How does a binder hold a surface that mixes acidic and basic helices, hydrophobic side chains and a glycine-rich strand? That is the problem posed by this site on a DUF469 domain-containing protein from Piscirickettsiaceae. The binder is a nanobody, numbered sequentially along its chain. All structures and outcomes here are computed rather than measured, so real binding may differ.

Target: MSIEQTTQRNRRLRKKLFVGEFTVHVFEVTLQLKEMSLESFEQFVDEFIDVIEENHLILGGSGDGTRQFRGIVASEKRYASATEEDRKTIEAWLKKQPQCDEATVGELVDMNDVF

Starting nanobody: EVQLVESGGGLVQAGDSLRLSCTASGRTRRRETMAWFRQAPGKEREFVSVIDTKFGITDYADSVRGRFSISADSAKNTVYLQMNSLKPEDTAVYYCAVALIPIFEPPVSESEFHHWGQGTQVTVSS

Computed backbone of the complex, before any changes:
Amino acid sequence: MSIEQTTQRNRRLRKKLFVGEFTVHVFEVTLQLKEMSLESFEQFVDEFIDVIEENHLILGGSGDGTRQFRGIVASEKRYASATEEDRKTIEAWLKKQPQCDEATVGELVDMNDVF
Amino acid sequence: EVQLVESGGGLVQAGDSLRLSCTASGRTRRRETMAWFRQAPGKEREFVSVIDTKFGITDYADSVRGRFSISADSAKNTVYLQMNSLKPEDTAVYYCAVALIPIFEPPVSESEFHHWGQGTQVTVSS
């Protein structure tokens, strides 16, 4: 029951960002992180979100503590898509981070197809 | 260090309302996701409600949808759970929790939350 509500939460986010238009492009990020303290994880997340916001993007996702993270990156601007340049910028930043054992940045996809 | 303090629990009758509060102290992150979980005696802790404090996006477990309402007051670093039409089945310890990463992709599980409060007891008698 609660798992079947997955699409509803993201529909409200899509509606908030895209009222009048439901076709925008986003990309996925999947990270496998090194073992670290909670405090180090907080610092990494702060830095990651800072980079996301500096590029006028937003990040939302899910994780299982401090080892794995799966997220969606979207434009912070209403009715706007994330771009290939945004994808490459975030990918380049992630690949320089020593906290990441693996970083996978997906292709641009229609937000309606991600869930 | 983020510390979470719940308040507002108590003993009430079926059909009554209560409002729970959860106040965060210490360093507050811009993109917090805050949630309520509850645990009834002899049962596993279960998700109740969640709010993304930046966008105000909310969600609810089916068992409380339409009766409970989550809201936030960012100026006070406080999240509220308004519980209306309470039933004996709502009897539980209610926990506030914070996730360090914004969560808008289900499912919402306990492992996504890094800081937890001590809980507040809600008892609903017939």
């Amino acid at each position: 029951m609660s798992i079947e509500q997955t699409t509803q939460r993201n529909r409200r986010l899509r509606k908030k960002l895209f009222v009048g238009e439901f076709t925008v492009h986003v990309f996925e990020v999947t990270l496998q992180l090194k073992e670290m303290s909670l405090e180090s994880f907080e610092q990494f997340v702060d830095e990651f979100i800072d980079v996301i916001e500096e590029n006028h993007l937003i990040l939302g996702g899910s994780g299982d503590g401090t080892r794995q993270f799966r997220g969606i990156v979207a434009s912070e601007k209403r009715y706007a898509s994330a771009t290939e340049e945004d994808r490459k910028t975030i990918e380049a930043w992630l690949k320089k981070q020593p906290q990441c054992d693996e970083a996978t940045v997906g292709e641009l996809v229609d937000m309606n197809d991600v869930f | 260090e983020v510390q979470l303090v719940e308040s507002g629990g108590g003993l009430v009758q079926a059909g009554d309302s209560l409002r729970l509060s959860c106040t965060a102290s210490g360093r507050t992150r811009r993109r917090e996701t805050m949630a309520w979980f509850r645990q009834a005696p002899g049962k596993e802790r279960e998700f109740v409600s969640v709010i993304d404090t930046k966008f105000g996006i909310t969600d609810y477990a089916d068992s409380v949808r339409g009766r409970f309402s989550i809201s936030a007051d960012s100026a006070k670093n406080t999240v509220y759970l308004q519980m209306n039409s309470l039933k004996p089945e709502d009897t539980a310890v209610y926990y506030c929790a914070v996730a360090l990463i914004p969560i808008f992709e289900p499912p919402v599980s306990e492992s996504e939350f890094h800081h937890w409060g001590q809980g507040t007891q809600v008892t609903v008698s017939s």

Each variant makes its swaps in the current lead, initially the starting nanobody, and is compared with it.

## Variant 1

Binder R31 in CDR1 and V50 in CDR2 make no steady contact with the target. Would R31S+V50T strengthen the predicted grip?

No, it stays roughly where it was. Neither new side chain engages the target, which probably explains the indifference. The swaps are not kept.

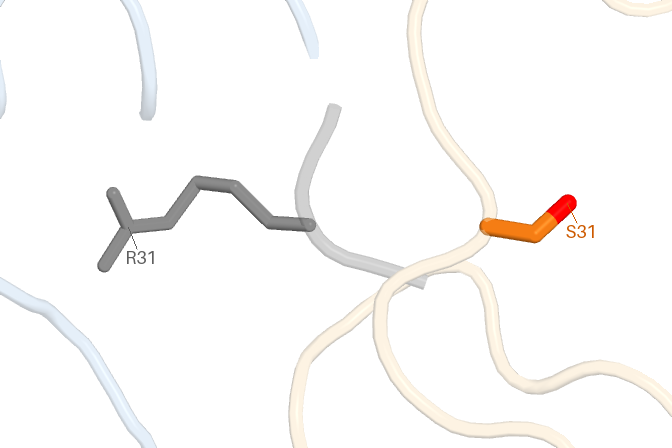
R31S, with the old side chain gray and the new one orange; target residues, blue in close-ups, are too distant to appear. Here and below, any dashes link polar atoms that lie close in one sampled model; the description keeps to bonds found in a majority of the models.

## Variant 2

Binder D59 in CDR2 lies against target R9 and forms a salt bridge with R12. Binder P102 in CDR3 hydrogen-bonds to target G61, backbone to backbone. Does D59V+P102L make a better predicted binder?

No, a worse one, and the swaps are dropped. The model cannot place it reliably, so its contacts are unknown. Valine cannot form the salt bridge, which may contribute.

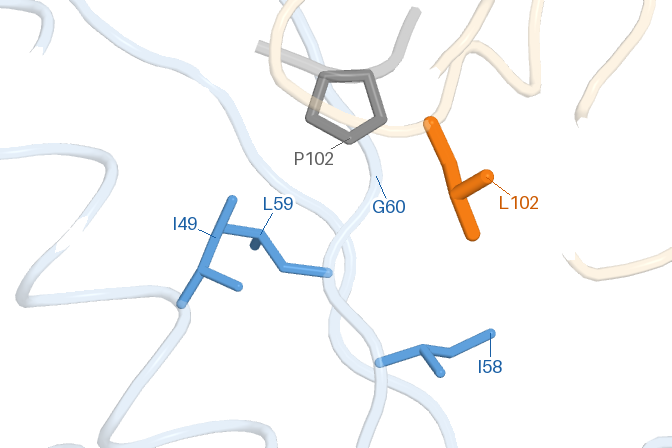
P102L with target I49, I58, L59 and G60.

## Variant 3

Binder D59 still pairs with target R12, and binder P102 with the target G61 backbone. What does D59Y+P102N do to predicted binding?

It weakens it, again with no trustworthy pose, and the lead stands. These replacements are more polar than valine and leucine, but the acid at 59 is still missing, a plausible shared cause.

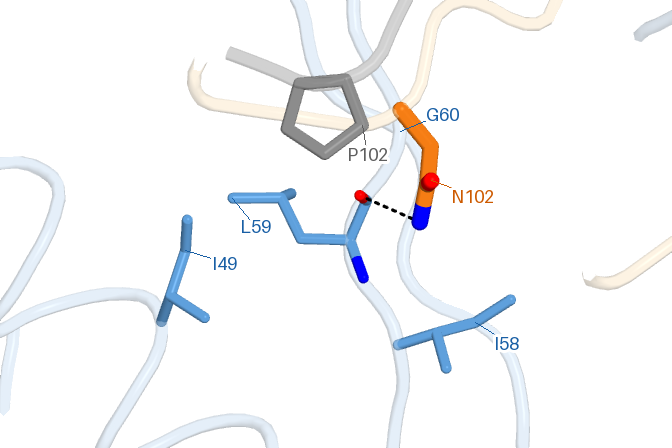
P102N with target I49, I58, L59 and G60.

## Variant 4

In CDR3, P102 bonds to the target G61 backbone, while P106 rests on target T6 and R9. After P102R+P106D, does predicted binding go down?

No, it goes up, and this becomes the current lead. The pose shifts: binder R102 keeps the backbone bond, D106 meets target N10, and binder I57 gains target K16, though some hydrophobic packing is lost. Removing the prolines may let the loop settle differently, and aspartate plausibly suits the basic helix nearby.

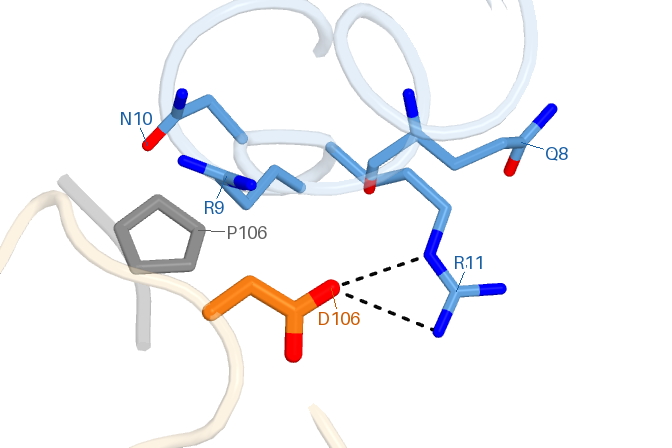
P106D with target Q8, R9, N10 and R11.

## Variant 5

Binder R30 in CDR1 packs against target D46 and I49 and forms salt bridges with D46, D50 and E53. Binder F104 in CDR3 covers target G60 and I72. Would R30H+F104V tighten the modelled grip?

Yes, greatly, and this is the new lead. Binder H30 keeps the packing and hydrogen-bonds to target D46 and D50, while V104 sits on target G60. Binder R27 gains a salt bridge to target E39, binder R29 a backbone bond to target D46, and binder R102 a bond to the target L59 backbone. Smaller side chains may let both loops seat better, though neither swap can be credited alone.

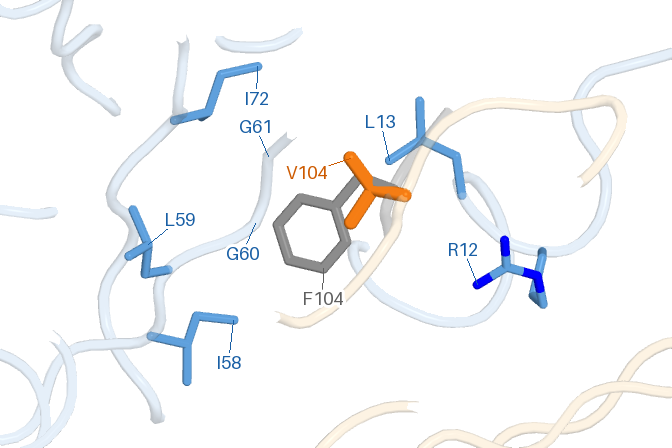
F104V with target R12, L13, I58, L59, G60, G61 and I72.

## Variant 6

In CDR3, V108 only grazes target R12, and S109 has no steady partner. Does V108I+S109R improve the binder in the model?

Yes, it does, and both swaps carry forward. Binder I108 remains peripheral, but R109 forms a salt bridge with target D64, and binder H114 bonds to the target G63 backbone. The new charge pair is the likeliest reason, and may offset binder E112 now lying near that same acid.

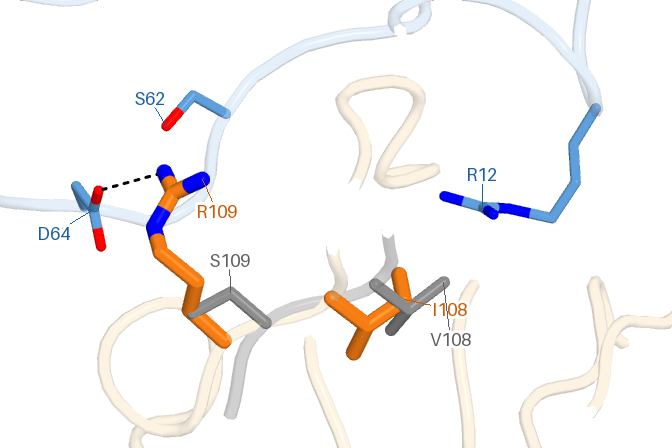
S109R and V108I with target R12, S62 and D64.

## Variant 7

Binder R27 pairs with target E39, while binder H30 bonds to target D46 and D50 and packs against I49. What does R27L+H30S do to computed binding?

It weakens it, so the lead is unchanged. Neither new residue holds the target, and the pose shifts, with binder T28 and R29 finding other contacts. Leucine cannot pair with an acid, and serine is probably too short to replace histidine.

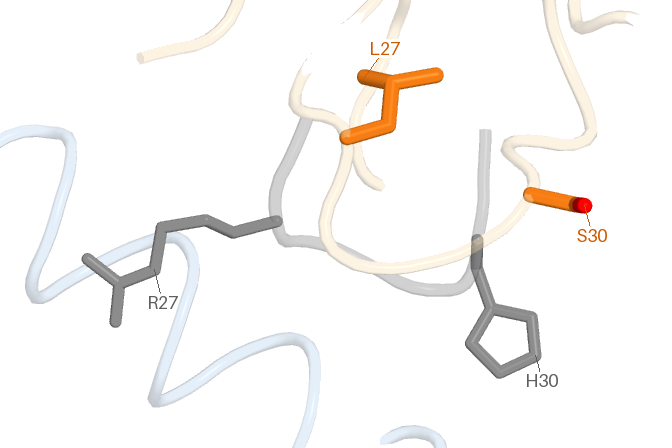
H30S and R27L, with no target residue near enough to draw.

## Variant 8

Binder R27 forms its salt bridge with target E39, and S111 in CDR3 hydrogen-bonds to target D64. Does predicted binding fall after R27N+S111A?

Yes, it falls, and the swaps are discarded. Binder N27 bonds to target D46 instead, while binder R29 loses its salt bridge there. Binder A111, lacking a hydroxyl, only brushes target D64. Neutral hydrogen bonding by asparagine seems insufficient to repay these losses.

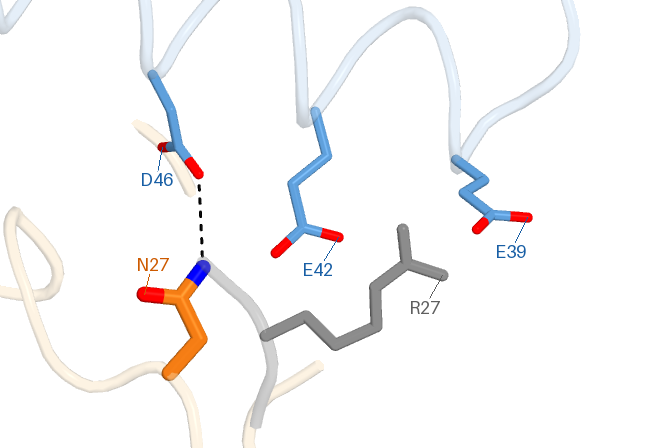
R27N with target E39, E42 and D46.

## Variant 9

Binder R102 bonds to the backbone of target L59 and G61. Binder H114, also in CDR3, packs against target L38 and bonds to the G63 backbone. Would R102Q+H114V strengthen the expected grip?

No, it weakens the grip, and the lead stays. Binder Q102 keeps the target G61 bond and touches L13, and binder V114 keeps target L38. The bonds to target L59 and G63 vanish, however, as do several from CDR1 to target D46. These lost polar links probably matter more than the packing retained.

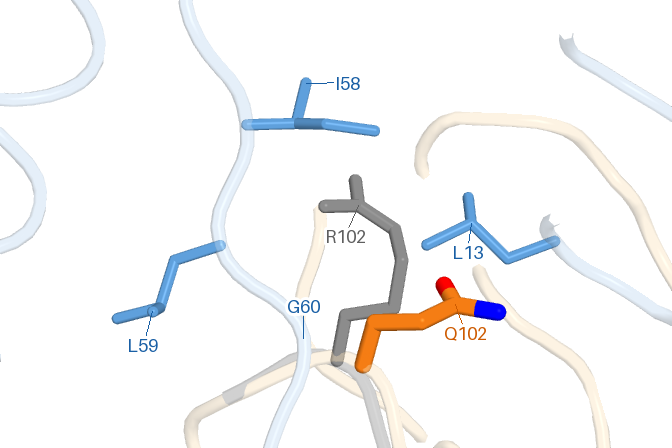
R102Q with target L13, I58, L59 and G60.

## Variant 10

Binder R29 in CDR1 bonds to target D46 through its backbone and forms salt bridges with D46 and D50. Binder I103 in CDR3 lightly touches target R12 and G61. Does R29I+I103M give a better predicted binder?

No, a far worse one, which is set aside. Binder M103 gains target R12 and L13, but I29 has no steady contact, and binder H30 loses its hold on target D46 and I49. Although binder R27 and R31 reach target D46, the disruption of CDR1 likely dominates.

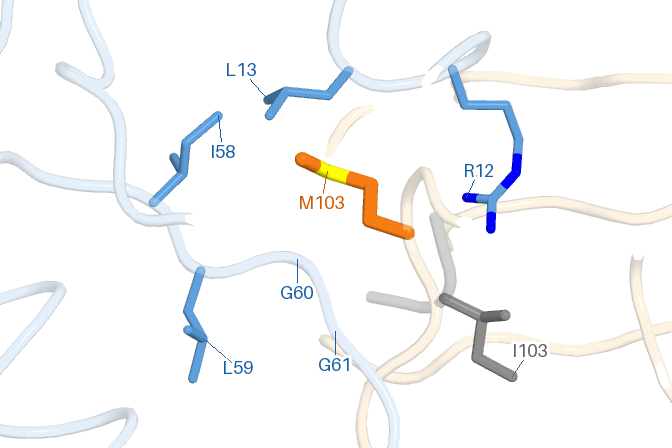
I103M with target R12, L13, I58, L59, G60 and G61.

## Variant 11

Binder R102 bonds to target L59 and G61, and binder D106 by now forms a salt bridge with target R12. What does R102W+D106R do to modelled binding?

It weakens it sharply, and neither swap is kept. Binder W102 retains the target G61 bond and packs against I58, L59, G60 and F115, but binder R106 has no steady partner. The pose shifts and CDR1 loses bonds to target D46. Reversing a charge beside the basic helix is a likely cost, and tryptophan's bulk may add another.

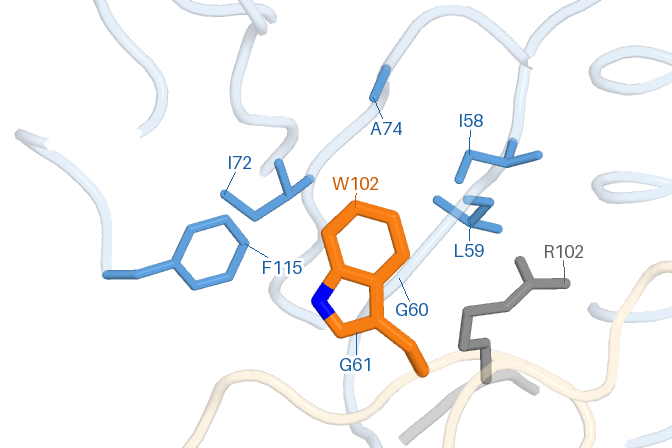
R102W with target I58, L59, G60, G61, I72, A74 and F115.

## Variant 12

Binder T58 in CDR2 makes a backbone hydrogen bond with target K15, and H115 in CDR3 bonds to and packs against target E42. With T58Y+H115Y, does predicted binding go down?

Yes, it does, so the lead holds. Binder Y115 keeps the target E42 bond and adds L38, but binder Y58 merely skims target K16. The larger rings may drive the accompanying pose shift, in which binder R29 and H30 lose their backbone bonds to target D46.

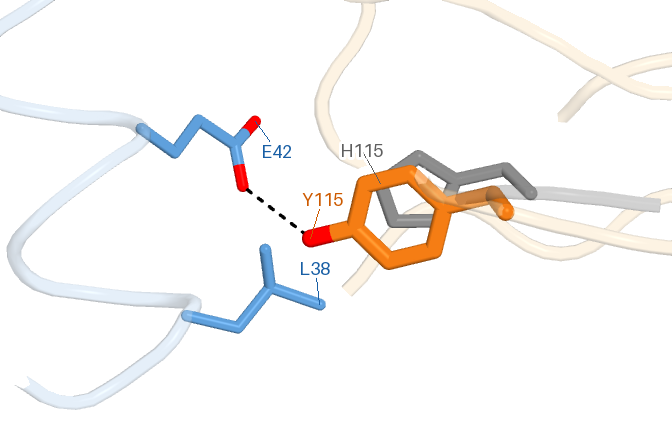
H115Y with target L38 and E42.

## Variant 13

Binder H30 engages target D46, I49 and D50, while L100 in CDR3 packs against target E42, V45 and D46. Would H30L+L100S strengthen the computed grip?

No, it loosens considerably, and the swaps are dropped. Binder L30 makes no steady contact, and S100 bonds to target E42 but no longer covers V45 or D46. The variant seems to put a hydrophobic side chain where hydrogen bonding is useful, and a small polar one where bulk is useful.

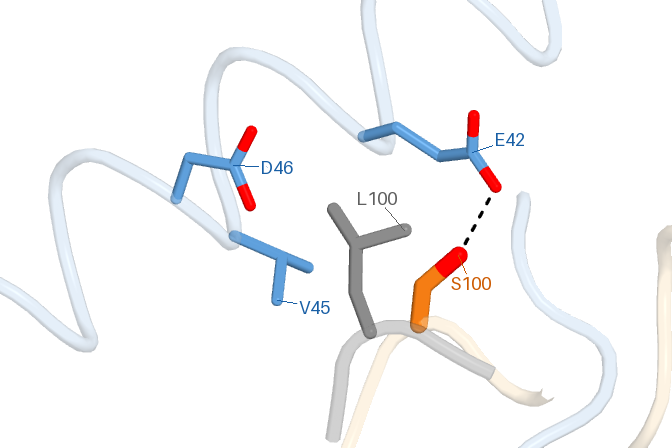
L100S with target E42, V45 and D46.

## Variant 14

Binder T58 has its backbone bond with target K15, and D59 its salt bridge with target R12. Does T58D+D59W make a better binder in the prediction?

No, a much worse one, leaving the lead in place. In a shifted pose, binder D58 pairs with target K16, and W59 spreads over target R12, L13 and K16. Those gains apparently cannot replace the R12 salt bridge and the CDR1 and CDR3 contacts lost elsewhere.

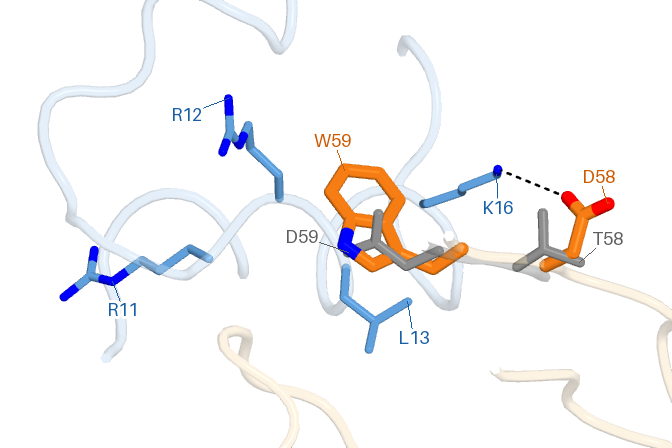
D59W and T58D with target R11, R12, L13 and K16.

## Variant 15

In CDR2, F55 packs against target K16 and I58, and T58 bonds to target K15. What does F55L+T58S do to expected binding?

It weakens it markedly, and the swaps are not carried forward. Binder L55 holds target K16 but loses I58, while binder S58 loses steady contact. The aromatic ring may be needed to span both target residues, though these modest changes do not fully explain so large a drop.

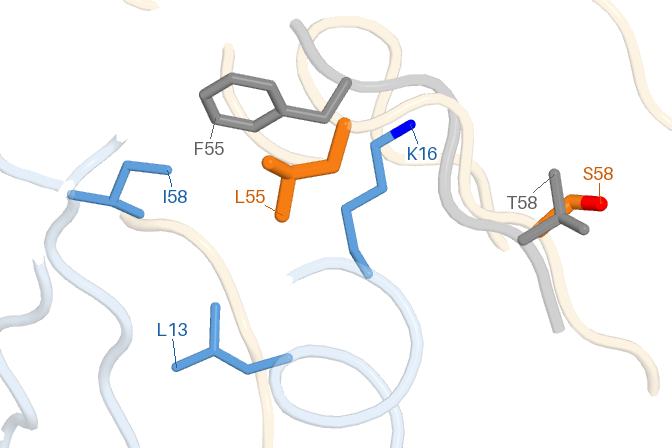
F55L and T58S with target L13, K16 and I58.

## Variant 16

Binder L100 lies against target E42, V45 and D46, and I108 just brushes target R12. After L100P+I108D, does predicted binding decline?

Yes, steeply, and the swaps are rejected. No reliable pose emerges, so any explanation is tentative. Proline, like serine, lacks leucine's reach, and it may also distort CDR3.

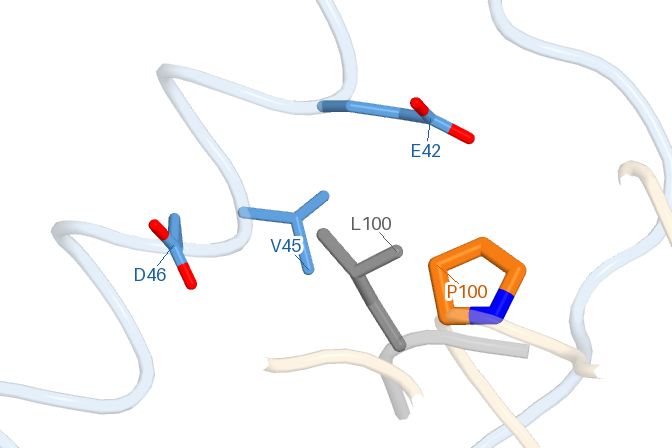
L100P laid onto the current lead's pose, with target E42, V45 and D46.

## What the predictions favor

The best design overall is variant 6, carrying R30H+P102R+F104V+P106D+V108I+S109R. It is predicted to bind far better than the start, with a confidently modelled interface.

Final nanobody: EVQLVESGGGLVQAGDSLRLSCTASGRTRHRETMAWFRQAPGKEREFVSVIDTKFGITDYADSVRGRFSISADSAKNTVYLQMNSLKPEDTAVYYCAVALIRIVEDPIRESEFHHWGQGTQVTVSS

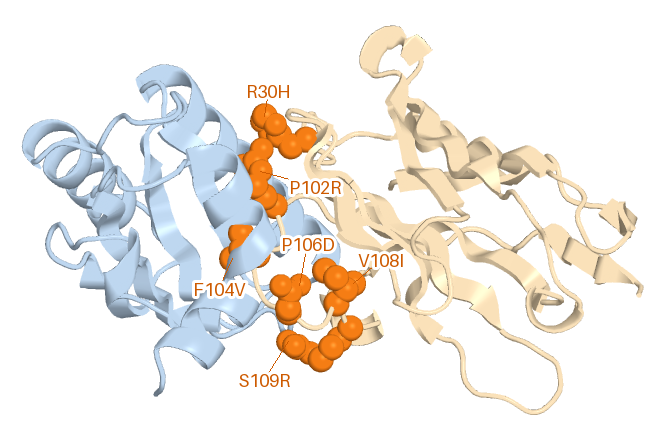
The final complex, with the target pale blue, the binder pale orange and the changed side chains as orange spheres.

Because swaps came in pairs, individual preferences remain inferences. Against the target's acidic helix, the predictions favor arginine at binder 27 and 29, histidine at 30, and leucine at 100 to cover target V45. Along the glycine-rich strand, they favor backbone pairing with target G61, using arginine at binder 102 and a compact valine at 104.

Aspartates at binder 59 and 106 suit target R12, while binder R109 and S111 suit target D64. The predictions also favor keeping binder F55 and T58 beside the basic helix, and H114 and H115 against target L38 and E42 respectively.

They disfavor removing these charge partners, shortening binder L100, and adding bulky aromatics at binder 58, 59 or 102. New contacts offer little when they come with a loosened CDR1 hold on target D46.